The surface covered by this nanobody, on a bulb-type lectin domain-containing protein from Nostoc, was rich in tyrosine. Its strands presented aromatic rings alongside a leucine, a glycine and a glutamine, while its loops added another tyrosine, small polar residues and acidic groups.

Target sequence: MLYTGEYLFAATNQYLISPNGVYKAIQQSDGNFVLYADSTPLWASNVLDTSVYYTLMQTDCNLVSYNYSETPVWASNTAGLGSNCRLEVQNNGNLVIYTDSNVPVWATNTNR

Starting nanobody: QVQLVESGGGLVQAGDSLRLSCAASGRTVSFPFMGWFRQAPGKERERVASIIRADGGTDYADSVKGRFTISRDNAKRTLYLQMNTLKPEDTAVYYCAARGPDGKLYWGQGTQVTVSS

The two are predicted to dock like this:
Amino acid sequence: MLYTGEYLFAATNQYLISPNGVYKAIQQSDGNFVLYADSTPLWASNVLDTSVYYTLMQTDCNLVSYNYSETPVWASNTAGLGSNCRLEVQNNGNLVIYTDSNVPVWATNTNR
Amino acid sequence: QVQLVESGGGLVQAGDSLRLSCAASGRTVSFPFMGWFRQAPGKERERVASIIRADGGTDYADSVKGRFTISRDNAKRTLYLQMNTLKPEDTAVYYCAARGPDGKLYWGQGTQVTVSS
């Protein structure tokens, strides 16, 4: 899970993984944020900007990718929809942002 | 409620070294990102060096690689920039920046670095 204040660093392809090990959400060094089932992409942010530096889960519940100039280049657009939000990669293949009350505010809808 | 205060700027000669410091104060516990930016007269502000919190990598603009070193002391909430082998092209106002977990980018007021030949 990626909790509020945590981030994924693009240069090292940091990722989240489902508990069953099948699904990975990877912040790639090419800038694309991609959900994989093993090696098969299920969803992507489609940001192909090698200047992406990191993706941050913010206290306003927005998930935002910033470049090396600290300009936002992608967002989930969930600002203000909750507090202490988290991003989860689930065993069913869904990637979901939950509030601290377990309300889903964003999803890839890639569950199987 | 976050304040960043830079220090350590000044007038030096080409080939000299300077060490910049940025002290962070306020109620924010940690910053995912901290970095140094600079702005020369008539130019856009540009990235110089950055550091991601704890075990995150450092990154440098190509123009300063091998000469500048960024570091942070989390206990003192202080960011450093060691600038070695300074060139006249390094002349700028240097700004400390930090991104809070709220997504807000905080800036210091800047410190002047002037490198004469």
């Amino acid at each position: 899970m990626l909790y509020t204040g945590e981030y994924l660093f693009a240069a090292t392809n940091q990722y989240l993984i489902s508990p069953n090990g099948v699904y990975k959400a990877i912040q790639q060094s090419d800038g694309n944020f991609v959900l994989y089932a093993d090696s098969t992409p299920l969803w992507a942010s489609n940001v192909l900007d090698t200047s992406v530096y990191y993706t941050l889960m913010q206290t306003d519940c927005n998930l935002v990718s910033y470049n090396y100039s600290e300009t936002p280049v992608w967002a989930s657009n969930t600002a203000g929809l909750g507090s202490n939000c988290r991003l989860e990669v689930q065993n069913n293949g869904n990637l979901v942002i939950y509030t601290d009350s377990n309300v889903p505010v964003w999803a890839t809808n890639t569950n199987r | 409620q976050v304040q960043l205060v830079e220090s350590g700027g000044g007038l030096v000669q080409a080939g000299d070294s300077l060490r910049l410091s940025c002290a962070a104060s306020g109620r924010t516990v940690s910053f995912p990102f901290m970095g140094w930016f600079r702005q020369a007269p008539g130019k856009e502000r540009e990235r110089v060096a950055s550091i991601i919190r704890a075990d995150g990598g450092t990154d440098y603009a190509d123009s300063v690689k091998g000469r500048f070193t960024i570091s942070r002391d989390n206990a003192k909430r202080t960011l450093y920039l060691q600038m070695n082998t300074l060139k006249p092209e390094d002349t700028a106002v240097y700004y400390c920046a930090a991104r809070g977990p709220d997504g807000k980018l905080y800036w210091g007021q800047g410190t002047q670095v002037t490198v004469s030949s």

Residues are numbered sequentially along each chain, without an antibody numbering scheme. At the outset, the binder's CDR1 and CDR2 lay over target Y7, F9, Y53 and Y54, its framework met target Y68 and S69, and its CDR3 reached target T59, Y66 and E70. All structures and binding effects described here were predicted by computation, and none was measured.

The first step, D102F, changed a CDR3 aspartate that only grazed target Q58, T59 and D60. The variant ranked far worse than the start. It could not be placed reliably on the target, so no contacts explained the loss, although a large hydrophobic ring may have been ill suited to this polar edge.

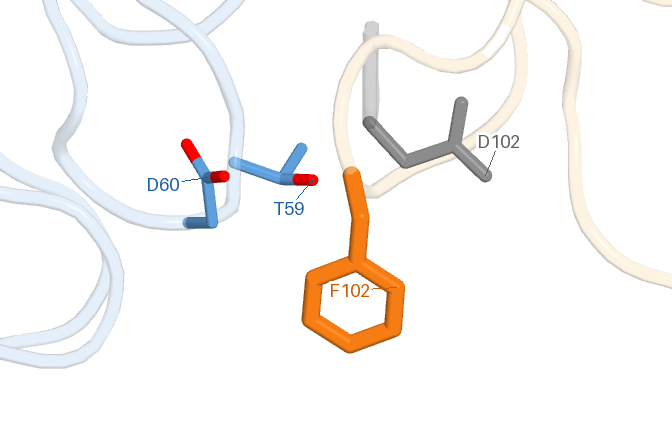
D102F is shown beside target T59 and D60, with the old side chain in gray, the new one in orange and target residues in blue. In every panel, a dashed line is a polar contact in that particular model; the text counts only contacts that most of the models share.

The next step paired P101E with D102G. Binder P101 had rested against target T59, sharing a backbone hydrogen bond with it, while D102 lay at the margin. Predicted binding was reduced. E101 hardly reached T59, which bonded to the G102 backbone instead. Hydrogen bonds to target Y7 and Y66 appeared, but some contacts with Y53 and E70 were lost. Removing a proline and adding a glycine may have loosened the loop, though neither change was tested alone.

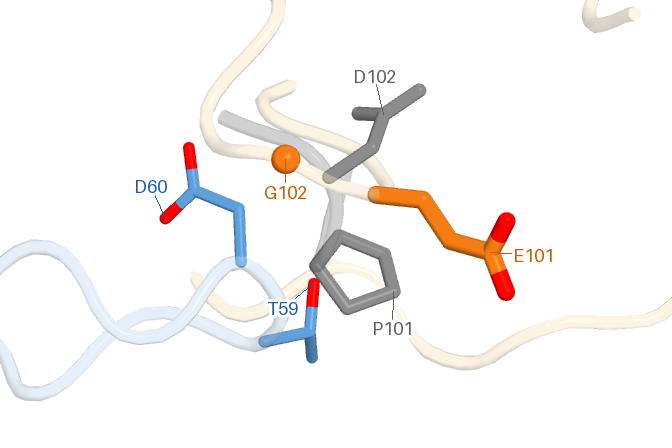
P101E and D102G are shown near target T59 and D60, with the old binder laid onto the new pose.

D102W then put tryptophan in place of the aspartate bordering target Q58, T59 and D60. This design ranked far worse and yielded no dependable model of the complex. Its resemblance to D102F suggested that the position tolerated bulky rings poorly.

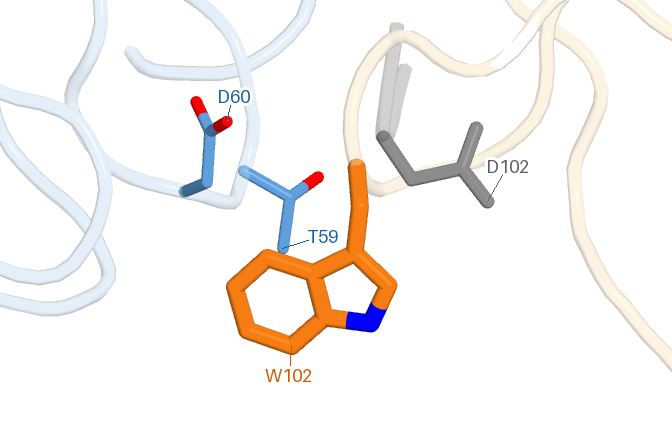
D102W is shown beside target T59 and D60.

In CDR2, I52T altered an isoleucine nestled among target Y7, F9, Y53 and Y54. Predicted binding was sharply reduced, and the binder's placement became uncertain. Threonine retains isoleucine's branching but is smaller and polar, which probably made it a poor partner for the rings.

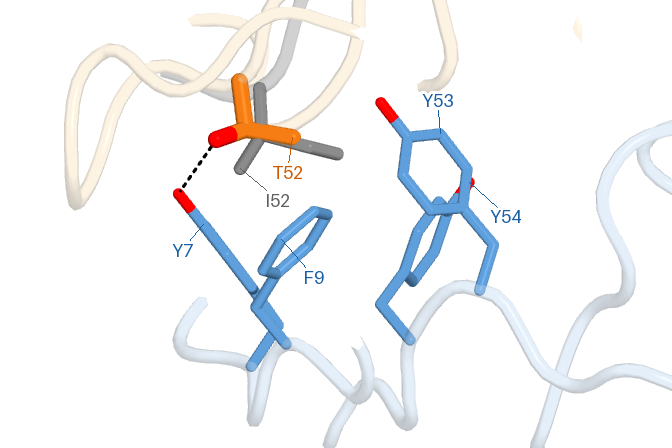
I52T is shown among target Y7, F9, Y53 and Y54.

D59I replaced a CDR2 aspartate that lay against target Y68. The variant was predicted to bind much more weakly, leaving the start as the running best. No trustworthy arrangement emerged, and the original contact did not reveal why aspartate was preferred.

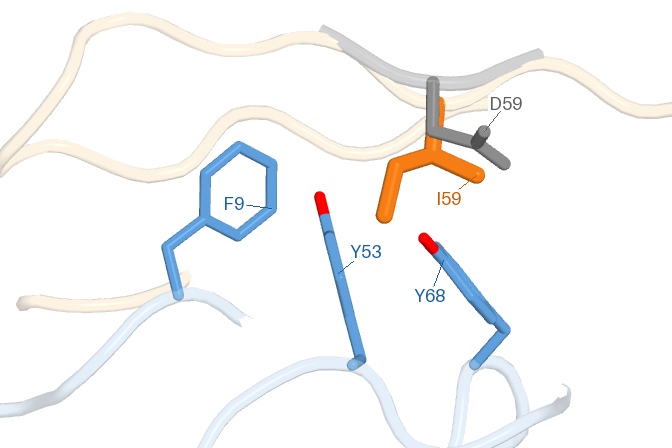
D59I is shown near target F9, Y53 and Y68, with the variant laid onto the earlier design's pose.

P101Y exchanged the proline that touched target T59 and bonded to its backbone. The design ranked better and became the running best. Y101 kept the backbone bond and now lay against target G5, although binder P32 lost contact with target L56. Glycine leaves a strand's backbone exposed, and the larger side chain plausibly gained by covering it.

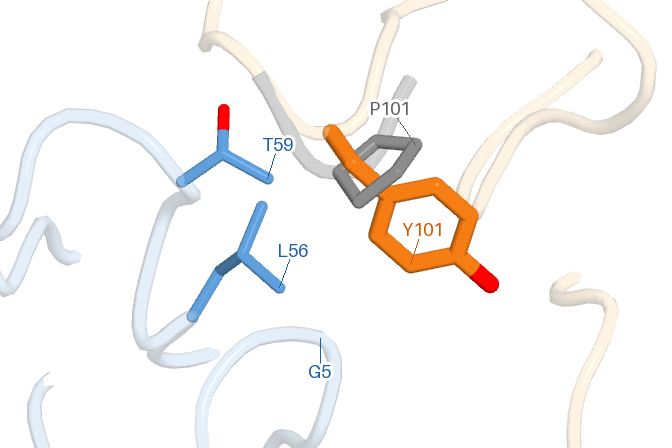
P101Y is shown with target G5, L56 and T59.

On that background, S50T added a methyl group to a CDR2 serine that both touched and hydrogen-bonded to target Y53. Predicted binding was reduced, so serine stayed. Threonine made the same contacts, which left the difference unexplained.

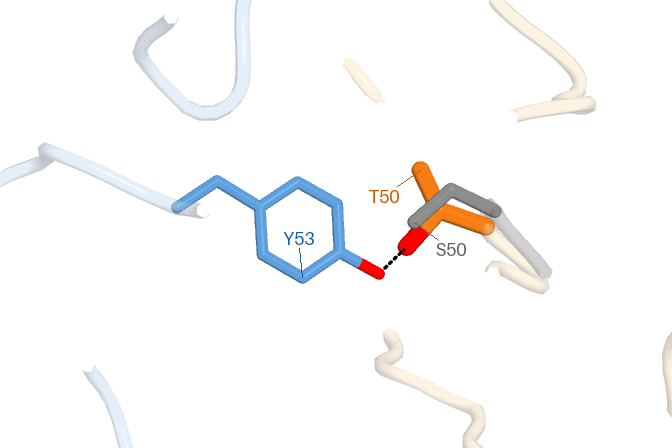
S50T is shown beside target Y53.

D102S substituted serine for the aspartate skirting target Q58, T59 and D60. Predicted binding was essentially unchanged, and the change was not kept. The S102 backbone formed a hydrogen bond to Q58 without evident benefit. The negative charge thus seemed dispensable, pointing to bulk or hydrophobicity as the earlier difficulty with phenylalanine and tryptophan.

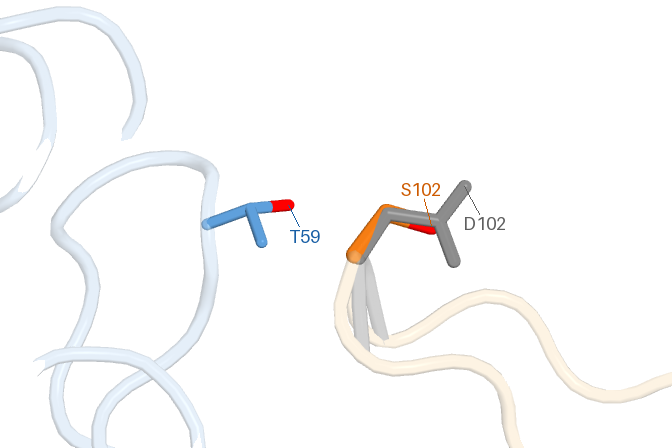
D102S is shown beside target T59.

I52F introduced a ring where isoleucine met target Y7, F9, Y53 and Y54. It ranked about level with the running best and was set aside. F52 touched the same residues, while binder S50 lost its hydrogen bond to Y53. The aromatic cluster apparently accepted a larger hydrophobic group without rewarding it.

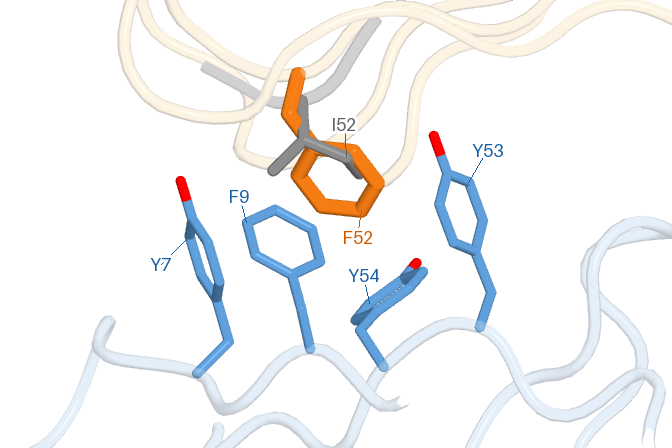
I52F is shown among target Y7, F9, Y53 and Y54.

F33W and R99K were made together. In CDR1, F33 had contacted target Y53, Y54 and E70. In CDR3, R99 had leaned on target Y66 and held E70 through a salt bridge and a hydrogen bond to its backbone. The pair ranked far worse, with no reliable bound structure. Tryptophan may have crowded its site, or lysine may have failed to reproduce arginine's spread of hydrogen bonds, but the effects could not be separated.

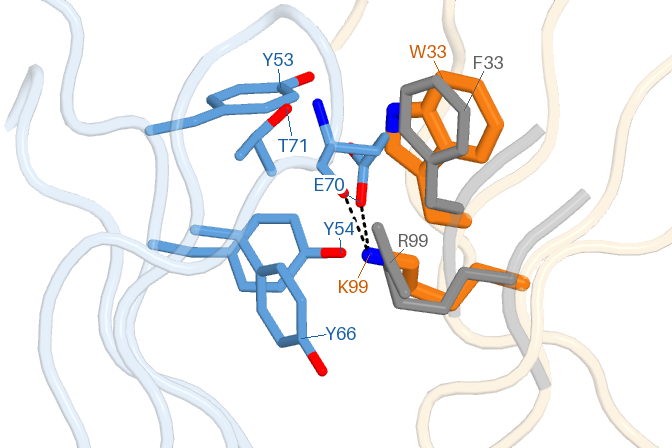
F33W and R99K are shown with target Y53, Y54, Y66, E70 and T71.

Another step combined R53H, at a CDR2 residue by then only brushing target Y7, with Y101I, at the tyrosine covering target G5 and bonded to the T59 backbone. Predicted binding was improved, and both changes were carried forward. H53 remained marginal. I101 kept the backbone bond and fitted against both G5 and T59, while binder P32 regained target L56. The contacts made isoleucine a plausible contributor, but its effect was not isolated.

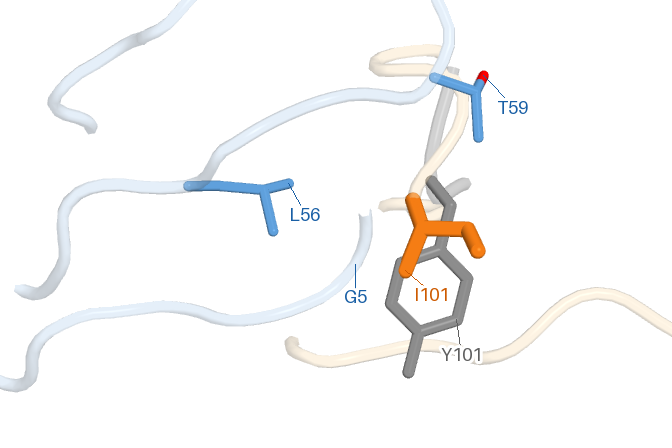
Y101I is shown with target G5, L56 and T59.

F33V was then coupled with I101Y, changing the ring against target Y53, Y54 and E70 and the isoleucine against target G5 and T59. The variant ranked worse and was dropped. V33 reached only Y54, and Y101 kept G5 and the backbone bond but no longer nestled against T59. Binder I52 also lost Y54, although hydrogen bonds to target Y7 and Y54 appeared elsewhere. Poorer packing at either changed position could have accounted for the decline.

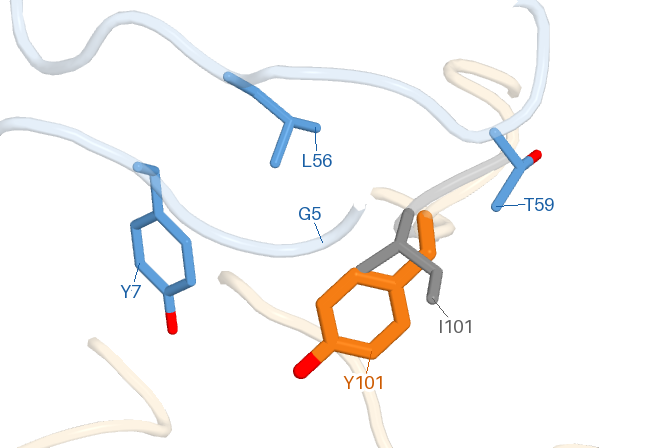
I101Y is shown with target G5, Y7, L56 and T59.

A54P altered a CDR2 alanine resting on target Y7. The resulting design was predicted to bind more tightly and became the running best. Proline preserved the contact, and the backbone of neighboring H53 gained a hydrogen bond to Y7. Because proline restricts backbone rotation, it may have steadied the loop in a suitable shape.

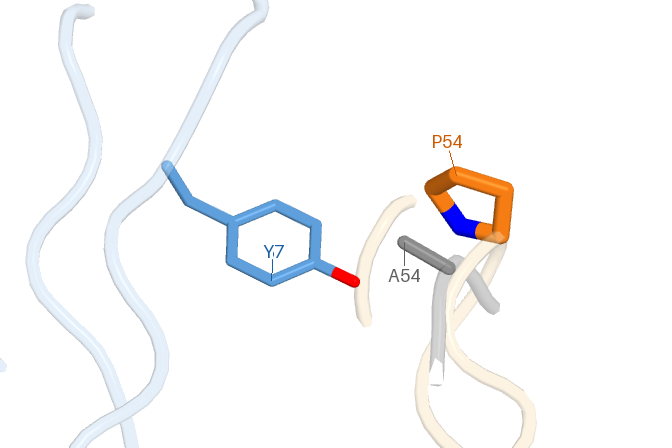
A54P is shown beside target Y7.

I101N and D102L replaced, respectively, the isoleucine seated on target G5 and T59 and the aspartate at the fringe of target Q58, T59 and D60. Predicted binding was greatly reduced, and the complex could not be modelled with confidence. Asparagine may have sacrificed nonpolar packing, while leucine may have repeated the problem of hydrophobic bulk at position 102.

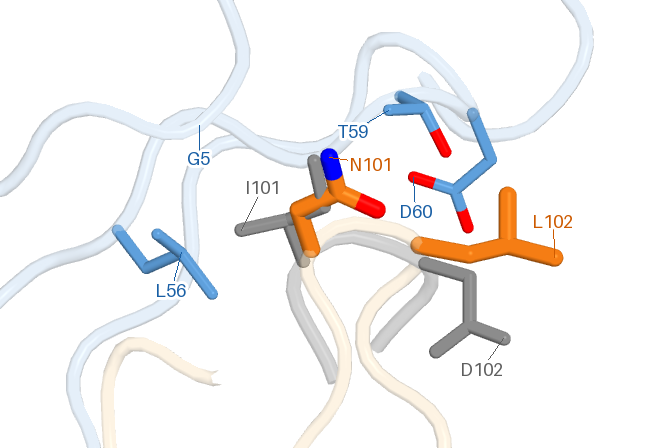
I101N and D102L are shown with target G5, L56, T59 and D60.

I52L came next, together with L105V. In the running best, I52 touched target Y7, Y53 and Y54, and L105 in CDR3 touched target E70. The ranking hardly moved, so the pair was not adopted. L52 additionally reached target F9, but V105 made no lasting contact and binder H53 lost its backbone bond to Y7. A gain and a loss may have cancelled, or both changes may have mattered little.

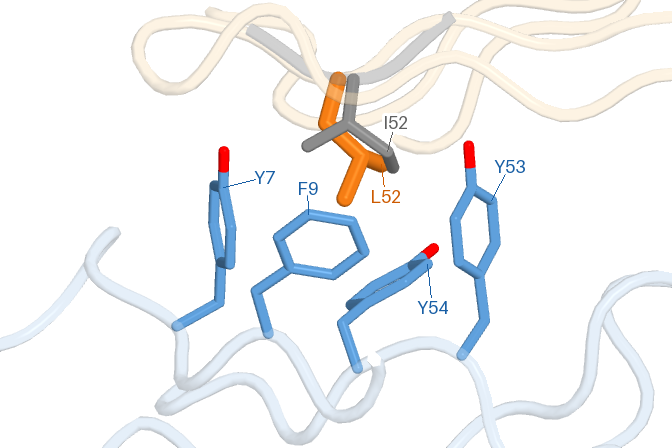
I52L is shown among target Y7, F9, Y53 and Y54.

I52L was also combined with P32V. The isoleucine again started against target Y7, Y53 and Y54, and the CDR1 proline against target Y7 and L56. This pair ranked better and was kept. V32 added target Y54 to its contacts, L52 added F9, and binder R99 gained a hydrogen bond to Y54. Meanwhile, binder H53 lost its bond to Y7, P54 its contact with Y7, and D55 a hydrogen bond to target Q14. Fuller coverage of the rings probably outweighed those losses, though neither change could be credited alone.

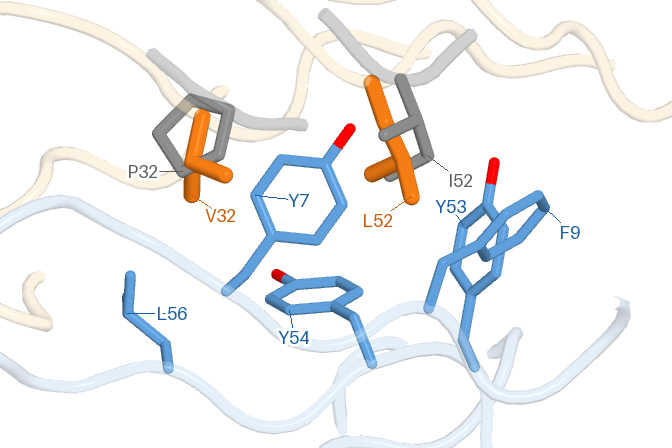
P32V and I52L are shown with target Y7, F9, Y53, Y54 and L56.

That design was the best overall. Carrying P32V, I52L, R53H, A54P and P101I, it ranked far better than the start, and its interface was predicted with confidence.

Final nanobody: QVQLVESGGGLVQAGDSLRLSCAASGRTVSFVFMGWFRQAPGKERERVASILHPDGGTDYADSVKGRFTISRDNAKRTLYLQMNTLKPEDTAVYYCAARGIDGKLYWGQGTQVTVSS

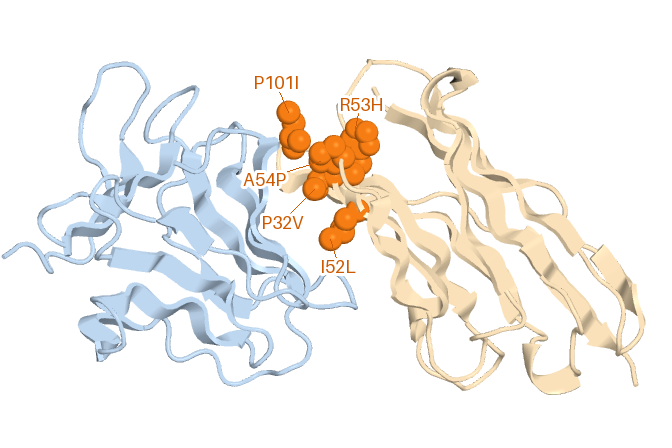
The final complex is shown with the target in pale blue, the binder in pale orange and side chains differing from the start as orange spheres.

For this target, the predictions favored nonpolar coverage of the aromatic patch formed by Y7, F9, Y53 and Y54. The best binder supplied valine at position 32, phenylalanine at 33 and leucine at 52, where isoleucine and phenylalanine were also accommodated. Proline was preferred to alanine at 54. At 101, the favored side chains covered target G5 while preserving the backbone bond to T59, with isoleucine present in the best designs. Around these, binder S50 bonded to target Y53, R99 engaged Y54, Y66 and E70, and F37, R47, D59 and L105 lined the target loop from Y68 to E70.

The predictions argued against large hydrophobic residues at binder position 102, where aspartate or serine sufficed, and against threonine at 50 or 52 and isoleucine at 59. Tryptophan or valine at 33, lysine at 99, and glutamate or asparagine at 101 also appeared best avoided, with less certainty because each was tried only alongside another change.